# Editing a minibinder against a plasmid maintenance system killer protein

The target is a bacterial plasmid maintenance system killer protein.

Target sequence: MRLEFAKAELRSLWEVEKFRIKGLDPEAVTAYRKKVNLLQAASSEVELRNFRALNLEKLKGDRQGQYSIRLTRKWRLILQFKTDHEGRVVVVLELCDYH

Starting binder: QNPSKEFLKQLKQIYKKFKEESKKSKKNKGKSFVTVEFYSSEGPKSVRLPKYWLKEFEKELEALEQ

Every structure and binding outcome here is predicted by computation, and none is measured.

## Trp53Gln

What happens when Gln replaces the binder's Trp53, which lies in helix 2 against the target's Arg33, Lys34 and Asn37?

The mutant ranks higher and becomes the best design so far. Gln53 hydrogen-bonds to the target's Asn37 and Trp14 backbone, while binder Glu60 stops packing against target Lys34. An amide probably satisfies these polar groups better than a bulky ring does.

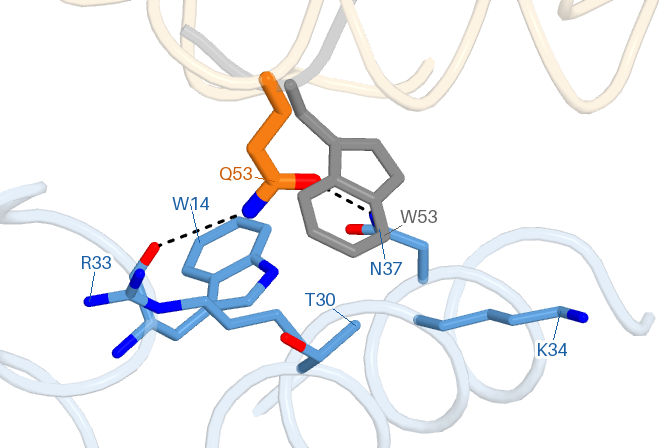
Trp53Gln, with the old side chain gray, the new one orange, and target residues including Trp14, Arg33 and Asn37 blue. These views use one predicted model apiece and draw its polar contacts as dashes; some don't hold up in repeat predictions, and the text doesn't count them.

## Tyr52His

Next door, binder Tyr52 touches the target's Glu17 and Arg33 and hydrogen-bonds to Arg33 and the Trp14 backbone. How does His compare?

Predicted binding is weaker, so Tyr stays. His52 still touches Glu17 and Arg33, but its hydrogen bonding moves to the target's Glu15 backbone. The shorter side chain may be unable to bond with Arg33.

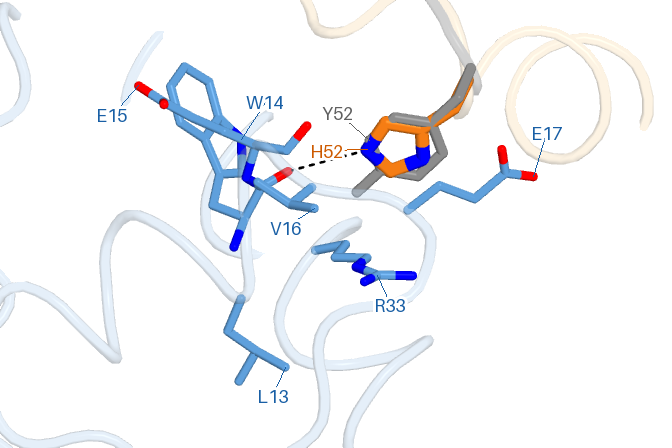
Tyr52His beside target Trp14, Glu15, Glu17 and Arg33.

## Ser41Pro

Binder Ser41, in a loop, grazes the target's Ser43 and Glu47. What does a rigid Pro do here?

It ranks lower and is set aside. The binder shifts, leaving Pro41 without a lasting contact. Binder Phe7 loses its packing, and binder Glu42 approaches the similarly charged target Glu47. These costs seem to outweigh new polar contacts elsewhere.

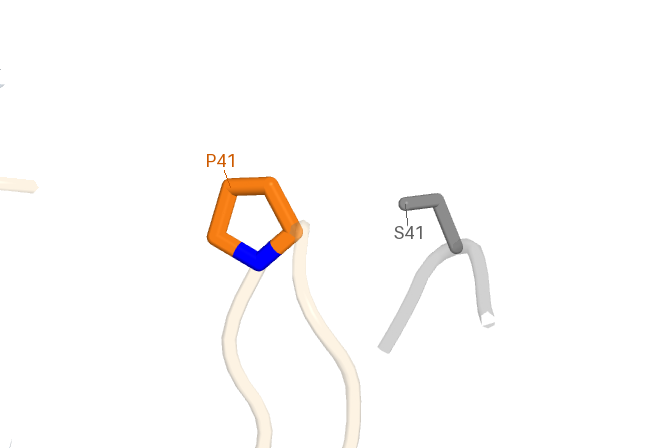
Ser41Pro, with the old binder overlaid on the new pose.

## Phe7Pro

In helix 1, binder Phe7 rests against the target's Ala41, Ala42 and Phe51. Can Pro take its place?

The edit is predicted to be deleterious and is dropped. Pro7 reaches only Phe51, and binder Gln10 loses its hydrogen bond to target Ala41. Pro offers less nonpolar surface and may also distort the helix.

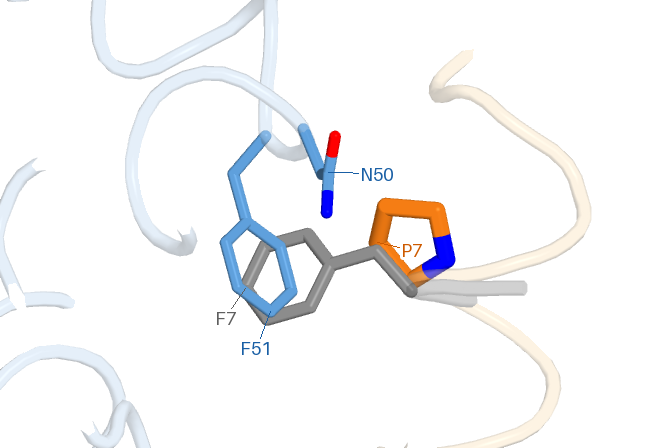
Phe7Pro near target Asn50 and Phe51, with the old binder overlaid on the new pose.

## Phe7Tyr

What if that ring, still facing target Ala41, Ala42 and Phe51, gains a hydroxyl?

This mutant ranks lower, and Phe remains. Tyr7 keeps those contacts, adds packing against target Leu38 and hydrogen-bonds to its backbone. The contacts do not explain the drop, though burying a hydroxyl can cost more than its bond repays.

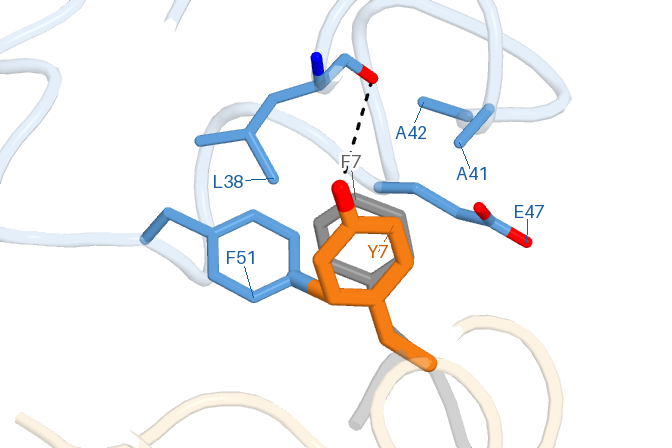
Phe7Tyr among target Leu38, Ala41, Ala42 and Phe51.

## Gln53Phe

Binder Gln53 hydrogen-bonds to the target's Asn37 and Trp14 backbone. How does Phe fare there?

Predicted binding weakens, so Gln is retained. Phe53 gives up those bonds and lies against target Arg33, Lys34 and Asn37, as Trp did. Both aromatics trail Gln, suggesting that this spot rewards hydrogen bonding over bulk.

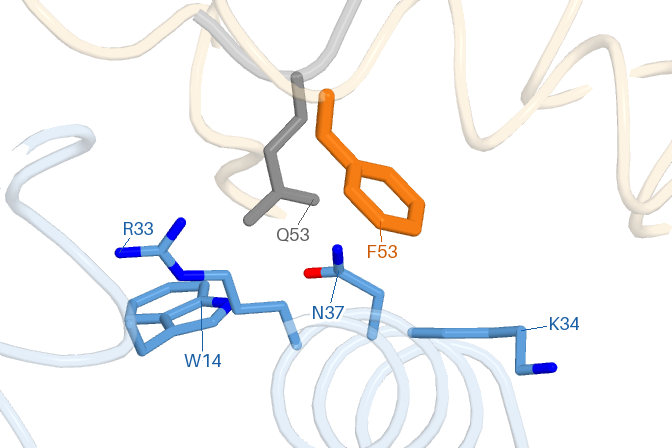
Gln53Phe with target Trp14, Arg33, Lys34 and Asn37.

## Glu60Met

Binder Glu60, in helix 2, forms a salt bridge with target Lys34. What comes of swapping it for uncharged Met?

The edit is predicted to be beneficial and is carried forward. Met60 nestles against the target's Lys34 and Leu38, and binder Pro50 gains contact with target Glu15. Covering nonpolar surface is plausibly worth more here than a salt bridge that competes with water.

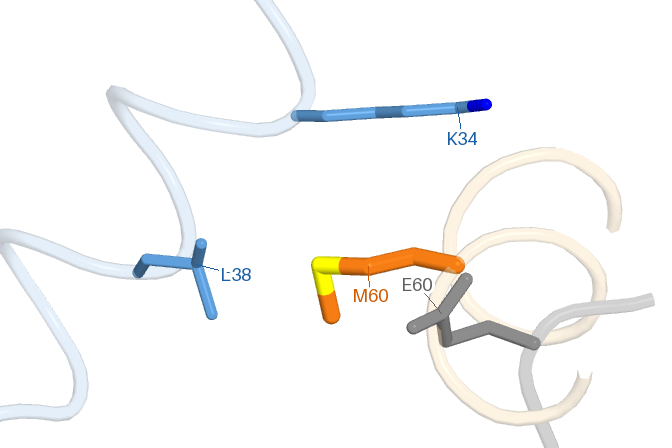
Glu60Met next to target Lys34 and Leu38.

## Phe7Arg

Can Arg stand in for binder Phe7 against the target's Ala41, Ala42 and Phe51?

The mutant ranks far lower and is discarded. The prediction cannot place it reliably on the target, so its contacts are unknown. A charge is probably poorly tolerated on this largely nonpolar patch.

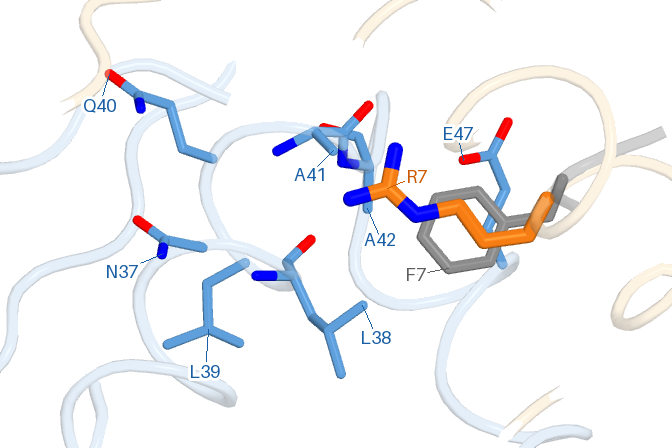
Phe7Arg overlaid on the earlier design's pose, near target Leu38, Ala41, Ala42 and Glu47.

## Tyr52His alongside Met60

Binder Tyr52 now lies along target Trp14 through Glu17 and against Arg33, with its hydrogen bonds intact. How does His do in this setting?

It ranks lower than the best design so far, and Tyr stays. His52 bonds to the target's Trp14 and Glu15 backbones but packs only against Glu17 and Arg33. Reduced coverage and the missing Arg33 bond are the likely costs.

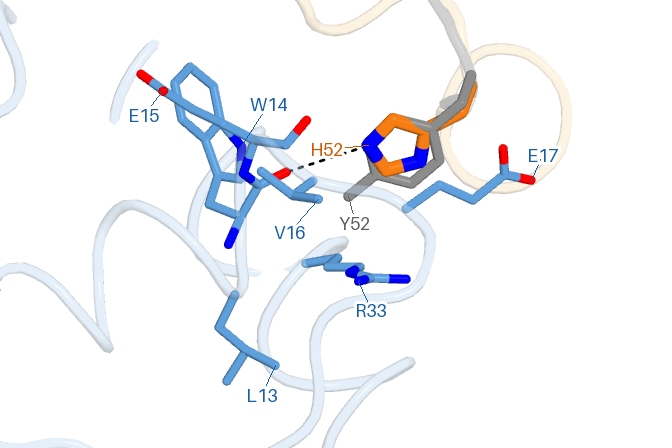
Tyr52His with target Leu13 through Glu17 and Arg33.

## Ser4Ala

Binder Ser4, in the loop before helix 1, has no consistent partner on the target. Does Ala make a difference?

Predicted binding is weaker, and the edit is left out. Ala4 only brushes target Asn50 and Phe51, while the binder's Pro3 and Pro50 lose touch with target Phe51 and Glu15, respectively. The harm may therefore be indirect.

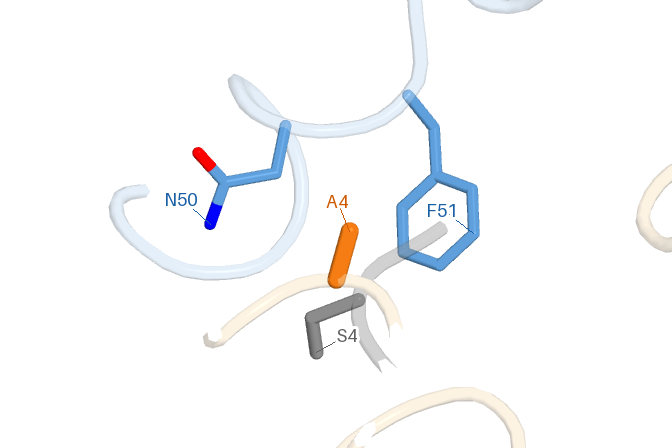
Ser4Ala near target Asn50 and Phe51.

## Tyr52Glu

What if Glu replaces binder Tyr52, which covers target Trp14 through Glu17 and bonds to the positively charged Arg33?

Predicted binding is much weaker, so Tyr is kept. Glu52 lacks Tyr's hydrogen bonds and packs only against target Glu17, another negative residue. Binder Ile14 also leaves target Ala41. Repulsion probably compounds the loss of the ring.

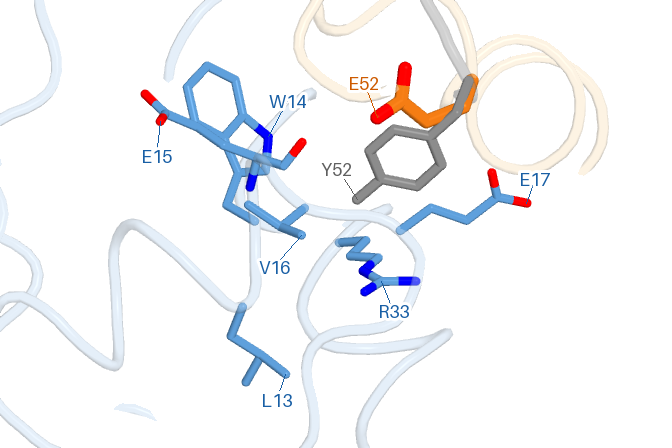
Tyr52Glu beside target Trp14, Glu17 and Arg33.

## Gln10Arg

In helix 1, binder Gln10 hydrogen-bonds to the backbone of target Ala41. What does Arg do there?

This mutant ranks higher and takes over as the best design so far. Arg10 preserves the bond and adds a salt bridge to target Glu47, which binder Phe7 now touches too. The long, positive side chain seems to gain an attraction without sacrificing the old one.

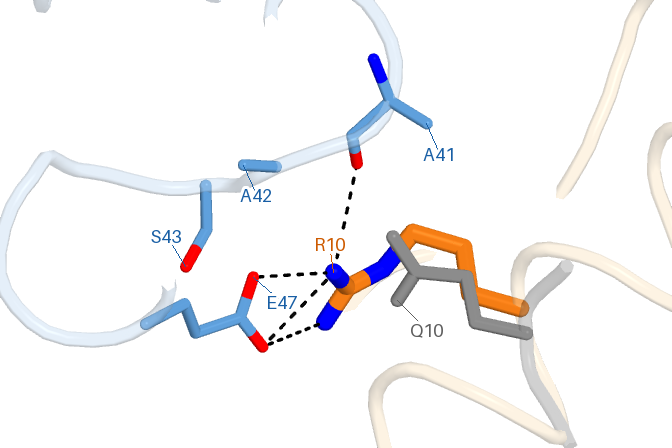
Gln10Arg with target Ala41, Ala42, Ser43 and Glu47.

## Ser41Pro, Glu56Leu and Lys59Glu

The binder's Ser41 and, in helix 2, Lys59 have no stable target contacts at this stage, while its Glu56 just skims target Thr30. What happens when they become Pro41, Glu59 and Leu56 together?

The combination is predicted to be beneficial, and all three are kept. Pro41 meets target Ser43, Leu56 leans on target Arg33 and Lys34, and Glu59 grazes Lys34. Binder Gln53 gains packing against target Trp14, while binder Arg48 loses its backbone bond to target Gln40.

Leu may suit the hydrocarbon stems of Arg and Lys, but no single edit can be credited. Ser41Pro alone ranks lower in an earlier design, so it could be helping here or merely riding along.

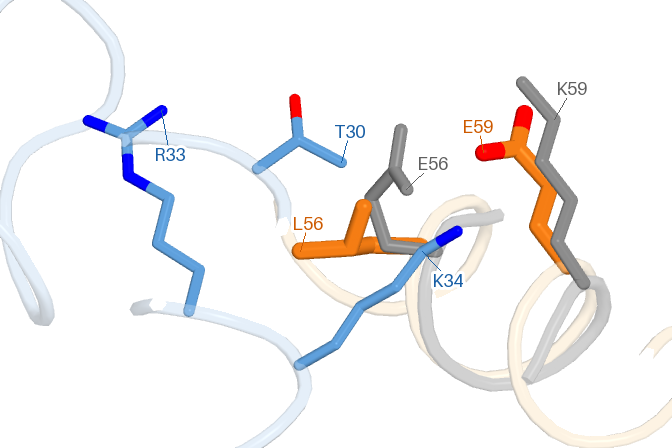
Glu56Leu and Lys59Glu near target Thr30, Arg33 and Lys34.

## Ala63Asp

Binder Ala63, in helix 2, makes no sustained contact with the target. What does Asp bring?

The edit is predicted to be neutral and is not adopted. Asp63 forms a salt bridge with target Lys34, but shedding water or losing helix-friendly Ala may cancel the gain.

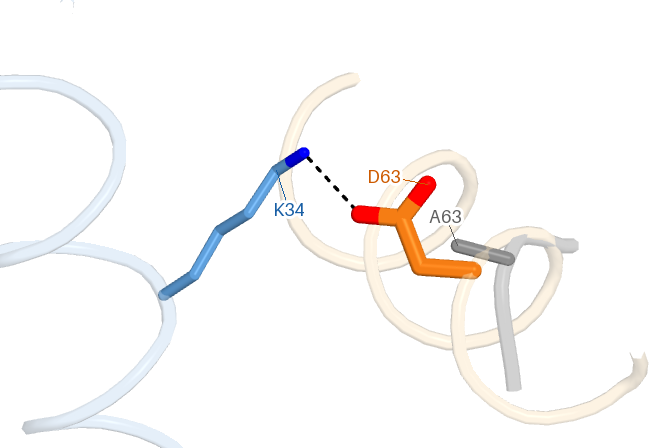
Ala63Asp beside target Lys34.

## Ser46Thr

In strand 2, binder Ser46 has no regular contact with the target. Does Thr change things?

The ranking is about the same, so Ser stays. Thr46 finds no partner either, which probably explains why.

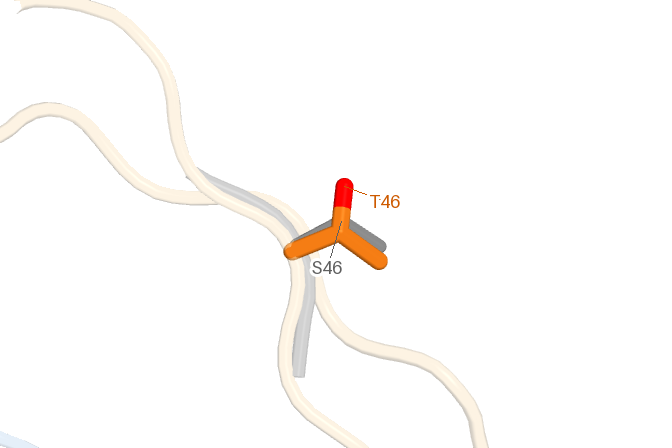
Ser46Thr, with no target residue near enough to show.

## Lys45Gln

Neighbouring binder Lys45 also lacks a lasting target contact. What follows when Gln removes its charge?

Predicted binding is essentially unchanged, and Lys remains. Gln45 is equally unengaged, suggesting that this charge matters little to the interface.

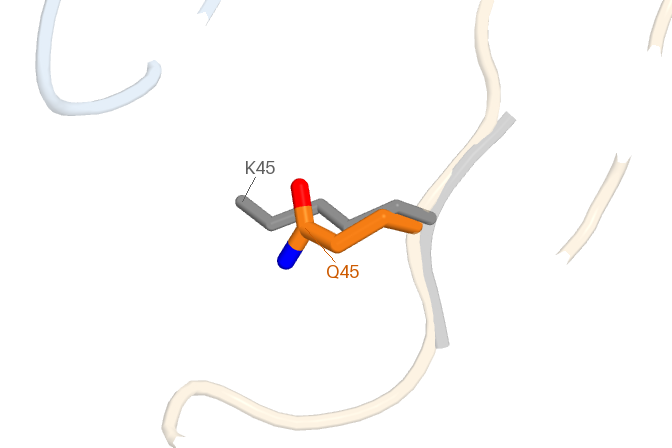
Lys45Gln, shown without any target residues.

## Ser4Ala, Val47Leu and Tyr52His

Binder Ser4 now brushes target Glu47, binder Val47 in strand 2 rests on target Gln40, and binder Tyr52 spans target Trp14 through Glu17 and Arg33. How do Ala, Leu and His fare together in these places?

The mutant ranks lower, and none of its edits is kept. Ala4 skims target Asn50, Leu47 stays on Gln40, and His52 loses packing and the Arg33 bond. Binder Pro3 parts from target Phe51. Ser4Ala and Tyr52His each rank lower alone and could account for the result, leaving the effect of Val47Leu unknown.

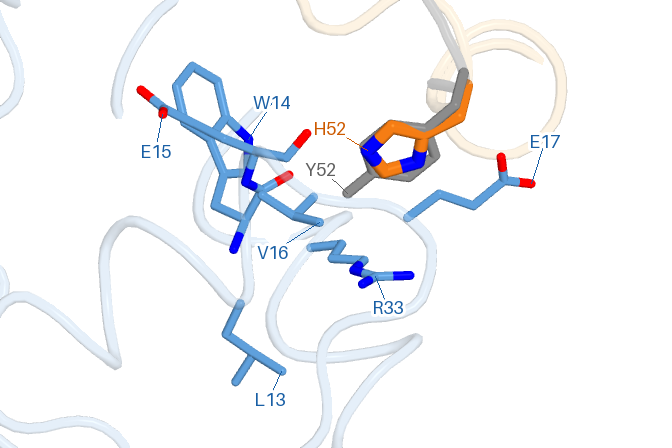
Tyr52His in the combined mutant, with target Leu13 through Glu17 and Arg33.

## The design with Gln10Arg, Ser41Pro, Trp53Gln, Glu56Leu, Lys59Glu and Glu60Met

The best design overall carries these six edits. It ranks far higher than the starting binder, and its interface is predicted with confidence.

Final binder: QNPSKEFLKRLKQIYKKFKEESKKSKKNKGKSFVTVEFYSPEGPKSVRLPKYQLKLFEEMLEALEQ

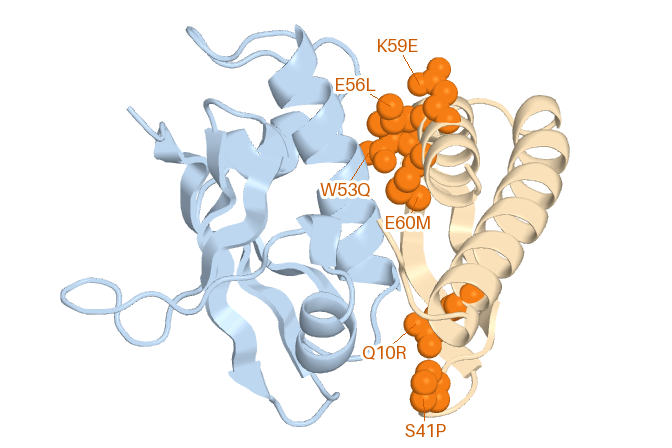
The final complex, with the target pale blue, the binder pale orange and the changed side chains as orange spheres.

## What this target wants from a binder

On binder helix 1, the predictions favor a nonpolar aromatic at position 7, against target Leu38, Ala41 and Ala42. Phe outranks Tyr, Pro and especially Arg. At position 10 they favor a long, positive side chain that reaches both the target's Ala41 backbone and Glu47.

On binder helix 2, they favor Tyr at 52, covering target Trp14 through Glu17 and bonding to Arg33. Position 53 does best with an amide that bonds to target Trp14 and Asn37. Nonpolar Met at 60 suits target Lys34 and Leu38. Leu at 56 may play a similar part, though it is tested only in combination.

The predictions argue against aromatics at binder position 53, Ala at 4, and His at 52, and more strongly against Glu at 52, beside target Glu17. Salt bridges to target Lys34 appear to offer little, as do mild edits at binder positions 45 and 46, outside the interface.